# Nanobody design against a bacterial response regulatory domain

The nanobody covered a largely helical surface of its target, a bacterial response regulatory domain-containing protein. Charged side chains lay along one part of this surface, while aromatic and aliphatic residues, bordered by polar loops, made up much of the rest.

Target sequence: MSDMNMLNGKKVLAVDDEPDILAALVELLDMCEVVTASTFEEANELLISHDFDIAILDIMGVDGYGLLEIANRKSVPAVMLTAHAFTADNLVRTIKEGAYGYIPKEEITEIAAYLIDALNAQQKGENPWNAWQERLPSSYFERRWGAAWQDQDRDFWEQFKAGLKSRRTGKKKGPN

Starting nanobody: EVQLVESGGGLVQAGGSLRLSCVASGININLFLTAWYRQPPGNERDWVATIGYKGTDYADSVKGRFTVSRDNAKNTLYLQMNSLEPEDTATYYCWDGFNSIWGQGTLVTVSS

All structures and binding effects described here, however plausible, were computed rather than measured. Residues are numbered sequentially along each chain, without an antibody numbering scheme. A script made each variant by replacing binder residues in the incumbent, the best design up to that point.

## 1. Ile27→Leu and Trp95→Lys

Ile27 in CDR1 had only grazed target Gln159, as Trp95 in CDR3 had target Asn72. For these replacements, the model expected binding to fall, and the starting design stayed. Leu27 kept its faint contact, while Lys95 found no lasting partner. Losing the aromatic ring may have mattered, but neither replacement was tested alone.

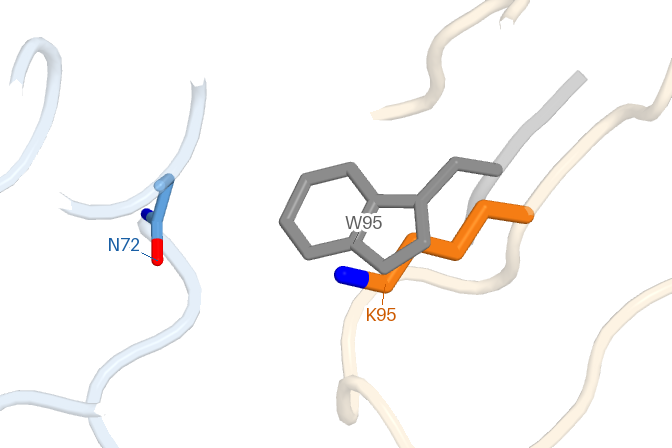
Trp95→Lys beside target Asn72, with the old side chain gray, the new one orange and target residues blue. In every panel, a dashed line is a polar contact in that particular model; only those that persist from model to model count as bonds in the text.

## 2. Trp95→His and Gly97→Asn

Trp95 and Gly97, both in CDR3, had lightly touched target Asn72 and Gly98, respectively. Computationally, the variant bound less well than the incumbent and was dropped. His95 made no steady contact, and Asn97 only brushed those two target residues. Binder Arg45 gained target Asn176, but binder Phe98 and Asn99 lost their contacts with target Asn127, suggesting a disturbed CDR3.

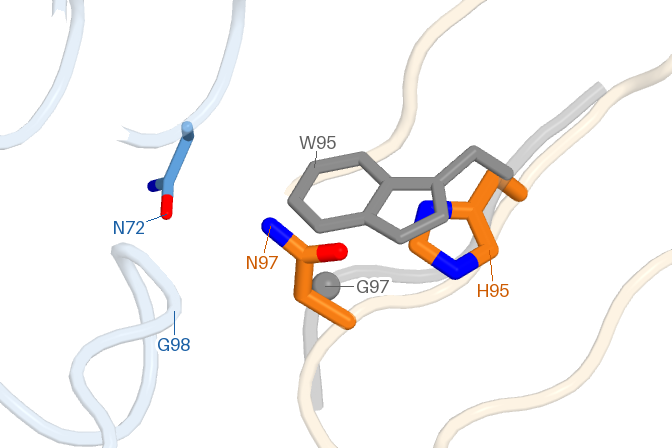
Gly97→Asn and Trp95→His with target Asn72 and Gly98.

## 3. Asp57→Gly and Gly97→Arg

Asp57 in CDR2 had formed a salt bridge with target Arg73, close to the like charge of target Glu69. Gly97 had just reached target Gly98. Following these replacements, predicted binding was far weaker, and neither was kept. The model could not place the binder reliably. Removing the salt bridge or forcing arginine into a glycine's space could each have been responsible.

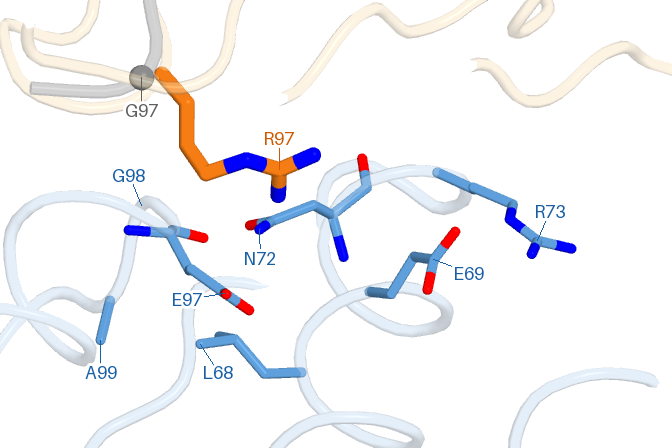
Gly97→Arg, laid onto the earlier design's pose, near target Asn72, Arg73, Glu97 and Gly98.

## 4. Asn99→Ser

Asn99 in CDR3 had hydrogen-bonded to target Asn127. The predicted consequence for complex formation was a gain, and this variant became the incumbent. Ser99 lay against target Asn127 and formed a backbone-to-backbone hydrogen bond with it. The smaller side chain may have let the two main chains approach.

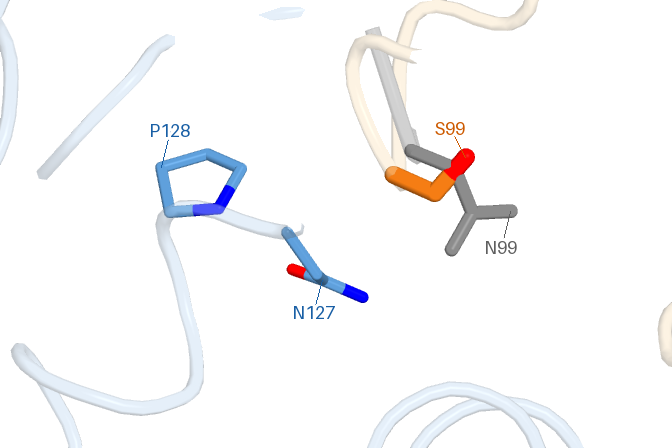
Asn99→Ser with target Asn127 and Pro128.

## 5. Leu33→Ile and Ser100→Ile

Leu33 in CDR1 had shared a backbone hydrogen bond with target Lys96 and rested on target Glu97. Ser100 in CDR3 had touched and hydrogen-bonded to target Tyr100. The model expected binding to rise, so both replacements were carried forward.

Ile33 preserved leucine's contacts. Ile100 gave up the hydrogen bond but spread across target Tyr100, Glu126 and Pro128, while binder Ser99 lost its hold on target Asn127. Nonpolar packing against the tyrosine and proline rings plausibly helped, although either replacement could have contributed.

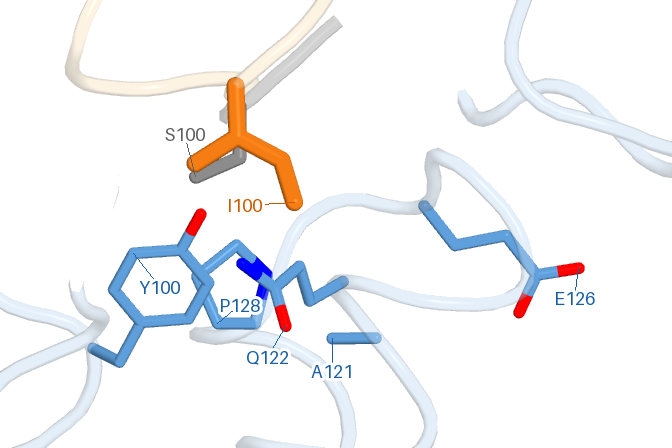
Ser100→Ile with target Tyr100, Glu126 and Pro128.

## 6. Ile27→Ala and Phe32→Trp

In CDR1, Ile27 had skimmed target Gln159 and Gly163, and Phe32 had packed against target Phe156 and Gln159. In the calculation, the variant bound far less well than the incumbent and was discarded. Ala27 still grazed target Gln159, Trp32 met target Lys96 and Phe156, and binder Asn28 stopped packing against target Gln159. The larger ring, or the space left by isoleucine, may have unsettled CDR1.

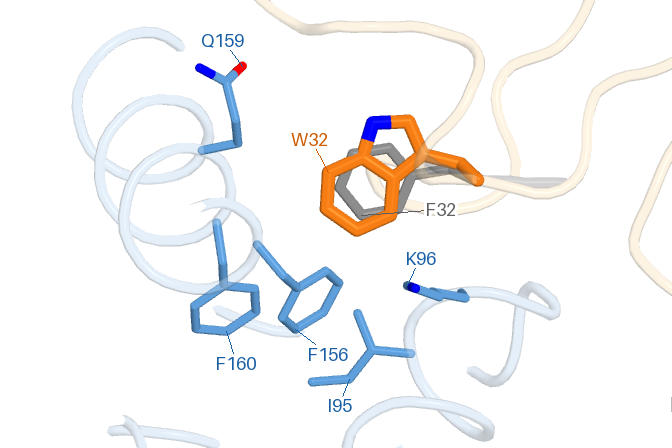
Phe32→Trp with target Lys96, Phe156 and Gln159.

## 7. Lys54→Asp

Lys54 in CDR2 had sat near another positive charge, target Arg93. After the charge reversal, the binder was predicted to bind more weakly, so lysine stayed. Asp54 did form a salt bridge with target Arg93, and the contacts therefore did not explain the loss. In general, an exposed ion pair may not repay the cost of stripping water from its charges.

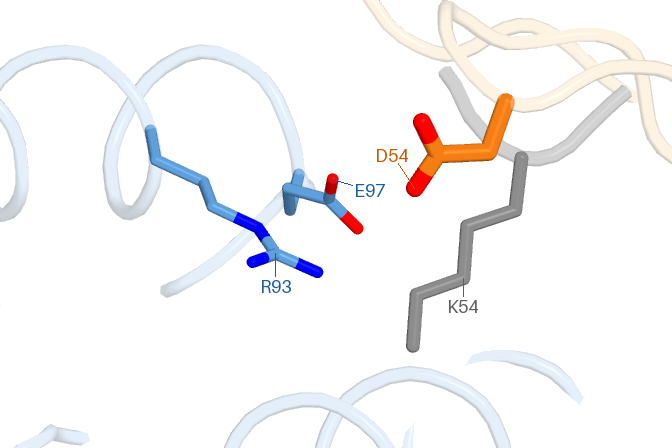
Lys54→Asp with target Arg93 and Glu97.

## 8. Phe32→Asp and Asp57→Thr

Phe32 had leaned on target Phe156 and Gln159, while Asp57 had paired with target Arg73 near Glu69. The computed effect on complex formation was a large loss, and the incumbent stood. No dependable binding pose emerged. Likely causes were a charge placed beside an aromatic surface, the missing salt bridge, or both.

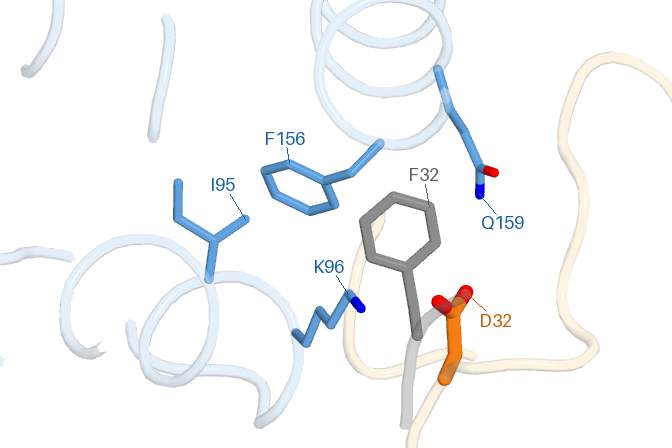
Phe32→Asp with target Ile95, Lys96, Phe156 and Gln159.

## 9. Phe32→Tyr and Ile100→Leu

Phe32 had contacted target Phe156 and Gln159, and Ile100 had covered target Tyr100, Glu126 and Pro128. For this pair, the model expected binding to fall sharply, and neither was retained. Tyr32 lay against target Lys96 and Phe156, and Leu100 against target Gly98, Tyr100 and Pro128. Binder Glu1 lost its backbone hydrogen bond to target Ser166. The contacts did not account for so large a drop, though the tryptophan variant also hinted at limited room around position 32.

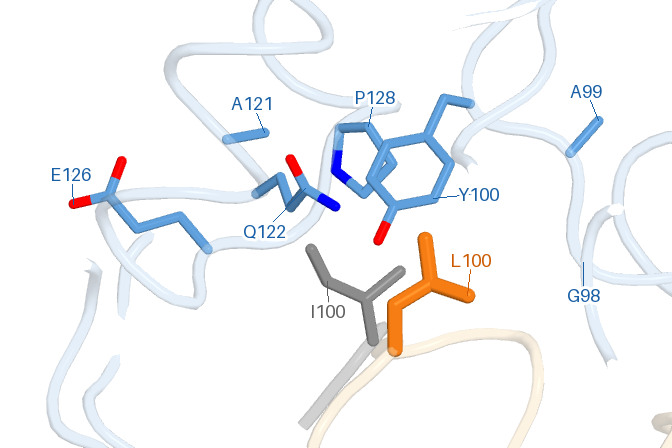
Ile100→Leu with target Gly98, Tyr100, Glu126 and Pro128.

## 10. Ile33→Val and Ile100→Gln

Ile33 had held the backbone bond to target Lys96 and touched target Glu97. Ile100 had rested on target Tyr100, Glu126 and Pro128. Computationally, this variant bound better than the incumbent and took its place.

Val33 kept the same contacts. Gln100 packed against target Tyr100 and Pro128 while hydrogen-bonding to that tyrosine and to the backbone of target Gly98. Binder Phe32 no longer packed against target Gln159. Glutamine probably suited the site by combining a carbon stem with a polar tip, though its effect was not separated from valine's.

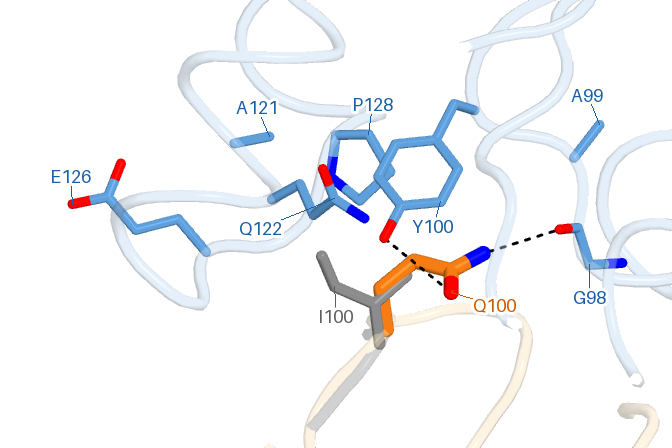
Ile100→Gln with target Gly98, Tyr100 and Pro128.

## 11. Val33→Pro and Ser99→Asn

Val33 had bonded to the backbone of target Lys96 and touched target Glu97, and Ser99 had lain against target Asn127. Following these replacements, modelled binding was much weaker, and both were rejected.

Pro33 touched target Lys96 without the hydrogen bond, probably because proline has no backbone NH. Asn99 made only glancing contacts. The pose shifted, and despite some new packing elsewhere, binder Tyr37 lost target Asn72 and Arg73, and binder Trp95 lost target Asn72.

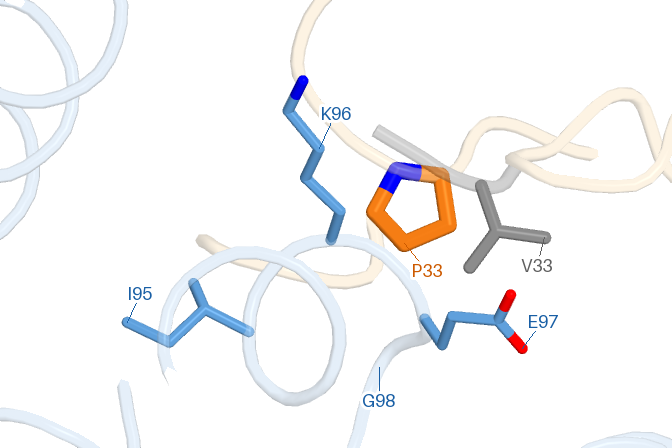
Val33→Pro with target Lys96 and Glu97.

## 12. Leu31→Gly and Phe98→Leu

Leu31 in CDR1 had rested on target Gln159. Phe98 in CDR3 had nestled among target Ile95, Asn127, Trp129, Phe160 and Gly163. The predicted result was a large loss of binding, leaving the incumbent unchanged. Gly31 scarcely reached target Lys96, and Leu98 retained only target Phe160. New contacts elsewhere apparently could not make up for the packing lost at the two positions.

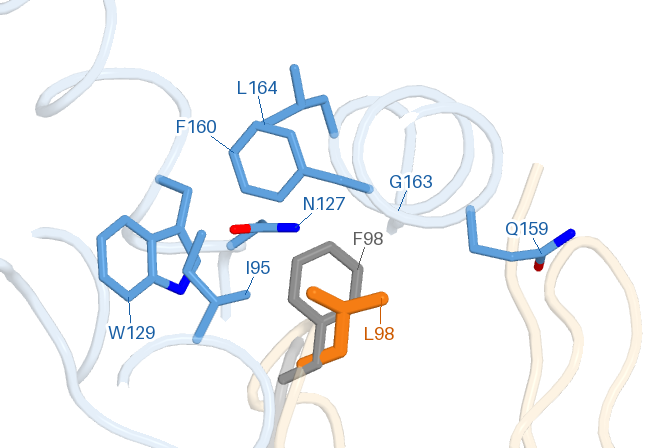
Phe98→Leu with target Ile95, Trp129 and Phe160.

## 13. Val33→Ser and Ser99→Ile

Val33 had engaged target Lys96 and Glu97, and Ser99 had touched target Asn127. The model expected binding to fall, and the variant was set aside. Both new residues kept those contacts, and some packing appeared elsewhere, but binder Phe98 lost target Asn127. Bulk at position 99 may have nudged its neighbor, or serine may have filled position 33 less well.

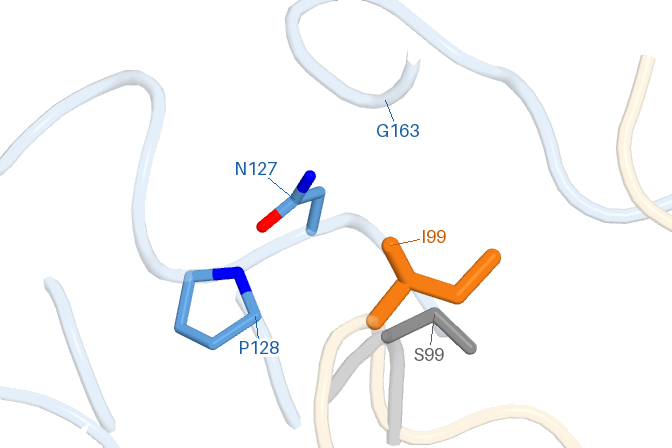
Ser99→Ile with target Asn127, Pro128 and Gly163.

## 14. Val33→Ser and Phe98→Asn

Val33 had contacted target Lys96 and Glu97, while Phe98 had occupied the patch around target Ile95, Trp129 and Phe160. In the model, this variant bound far less well than the incumbent, which remained. Ser33 preserved valine's contacts. Asn98 touched target Ile95 and made a backbone hydrogen bond to target Trp129, but the aromatic packing was gone. Ser33 had accompanied a smaller loss in variant 13, which pointed toward position 98 without isolating it.

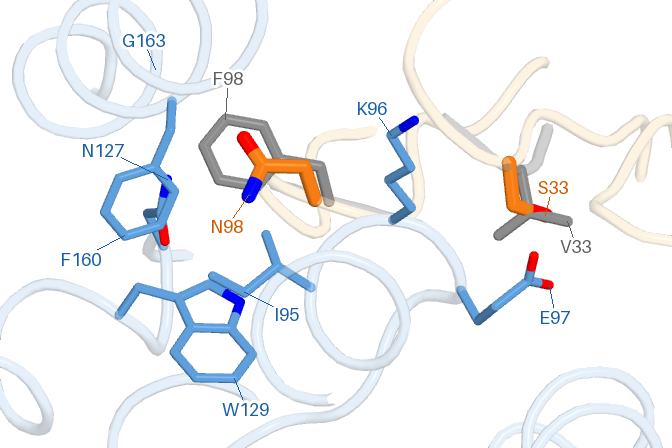
Phe98→Asn and Val33→Ser with target Ile95, Lys96, Glu97, Trp129 and Phe160.

## 15. Asn28→Gln and Phe98→Ser

Asn28 in CDR1 had touched target Gln159 and made a backbone hydrogen bond to it. Phe98 had sat against target Ile95, Trp129, Phe160 and their neighbors. After these replacements, predicted binding was far weaker, and neither was adopted. Gln28 reproduced asparagine's contacts, while Ser98 behaved like Asn98. A hydrogen bond again seemed a poor substitute for a ring on this hydrophobic patch.

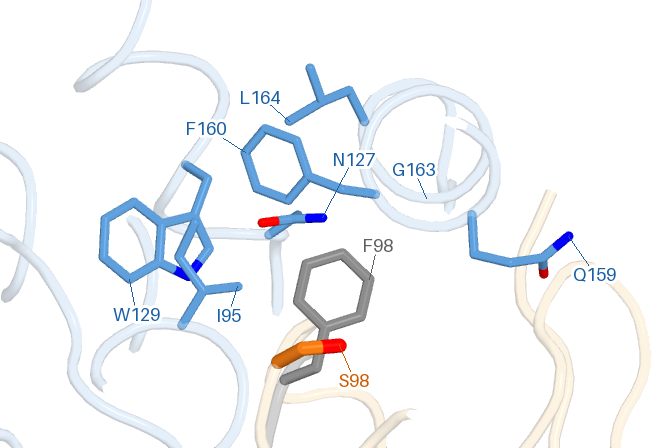
Phe98→Ser with target Ile95, Trp129 and Phe160.

## 16. Lys54→Trp

Lys54 had remained near the like charge of target Arg93. The replacement made little difference to predicted complex formation, and the incumbent was kept. Trp54 lay against target Glu97, and binder Tyr53 gained hydrogen bonds to target Arg93 and Glu97. These additions may simply have replaced equally good interactions with water.

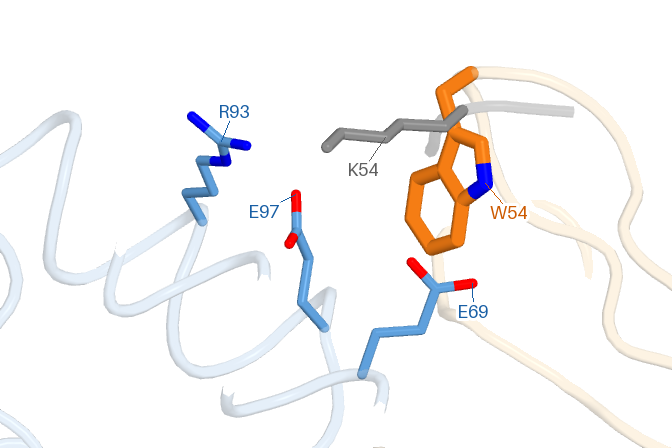
Lys54→Trp with target Glu69, Arg93 and Glu97.

## The final design

Variant 10 was the best overall. It differed from the start by Leu33→Val, Asn99→Ser and Ser100→Gln, and was predicted to bind far better, with a confidently modelled interface.

Final nanobody: EVQLVESGGGLVQAGGSLRLSCVASGININLFVTAWYRQPPGNERDWVATIGYKGTDYADSVKGRFTVSRDNAKNTLYLQMNSLEPEDTATYYCWDGFSQIWGQGTLVTVSS

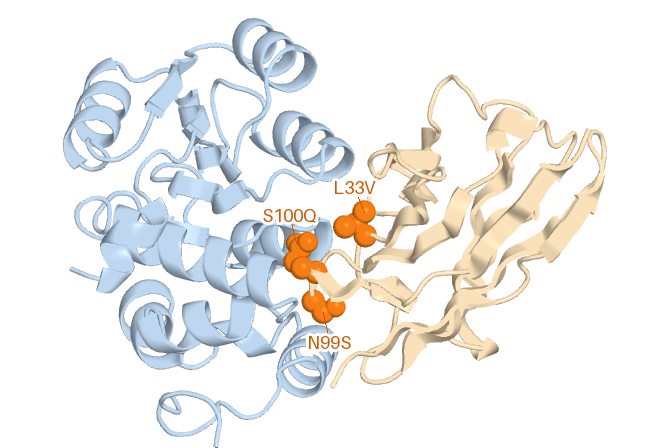
The final complex, with the target pale blue, the binder pale orange and the side chains that differ from the start as orange spheres.

## What the target wanted from a binder

The predictions favored two binder phenylalanines: Phe98 against target Ile95, Trp129 and Phe160, and Phe32 against target Lys96 and Phe156. Every variant that replaced either fared far worse, although each also carried a second replacement.

They also favored an aliphatic residue at binder position 33, free to bond with the backbone of target Lys96, and a small serine at position 99, the only improvement shown in isolation. At position 100, the best design used glutamine to both pack and hydrogen-bond around target Tyr100. It retained binder Tyr37, Trp47 and Asp57 around target Arg73, and Asn28 and Leu31 on target Gln159.

The predictions argued against proline at binder position 33, smaller or polar residues at 98, larger rings or a negative charge at 32, and replacing Asp57, Trp95 or Gly97. At position 54, neither a new salt bridge nor added packing improved predicted binding, so an extra contact alone was not evidence of a better design.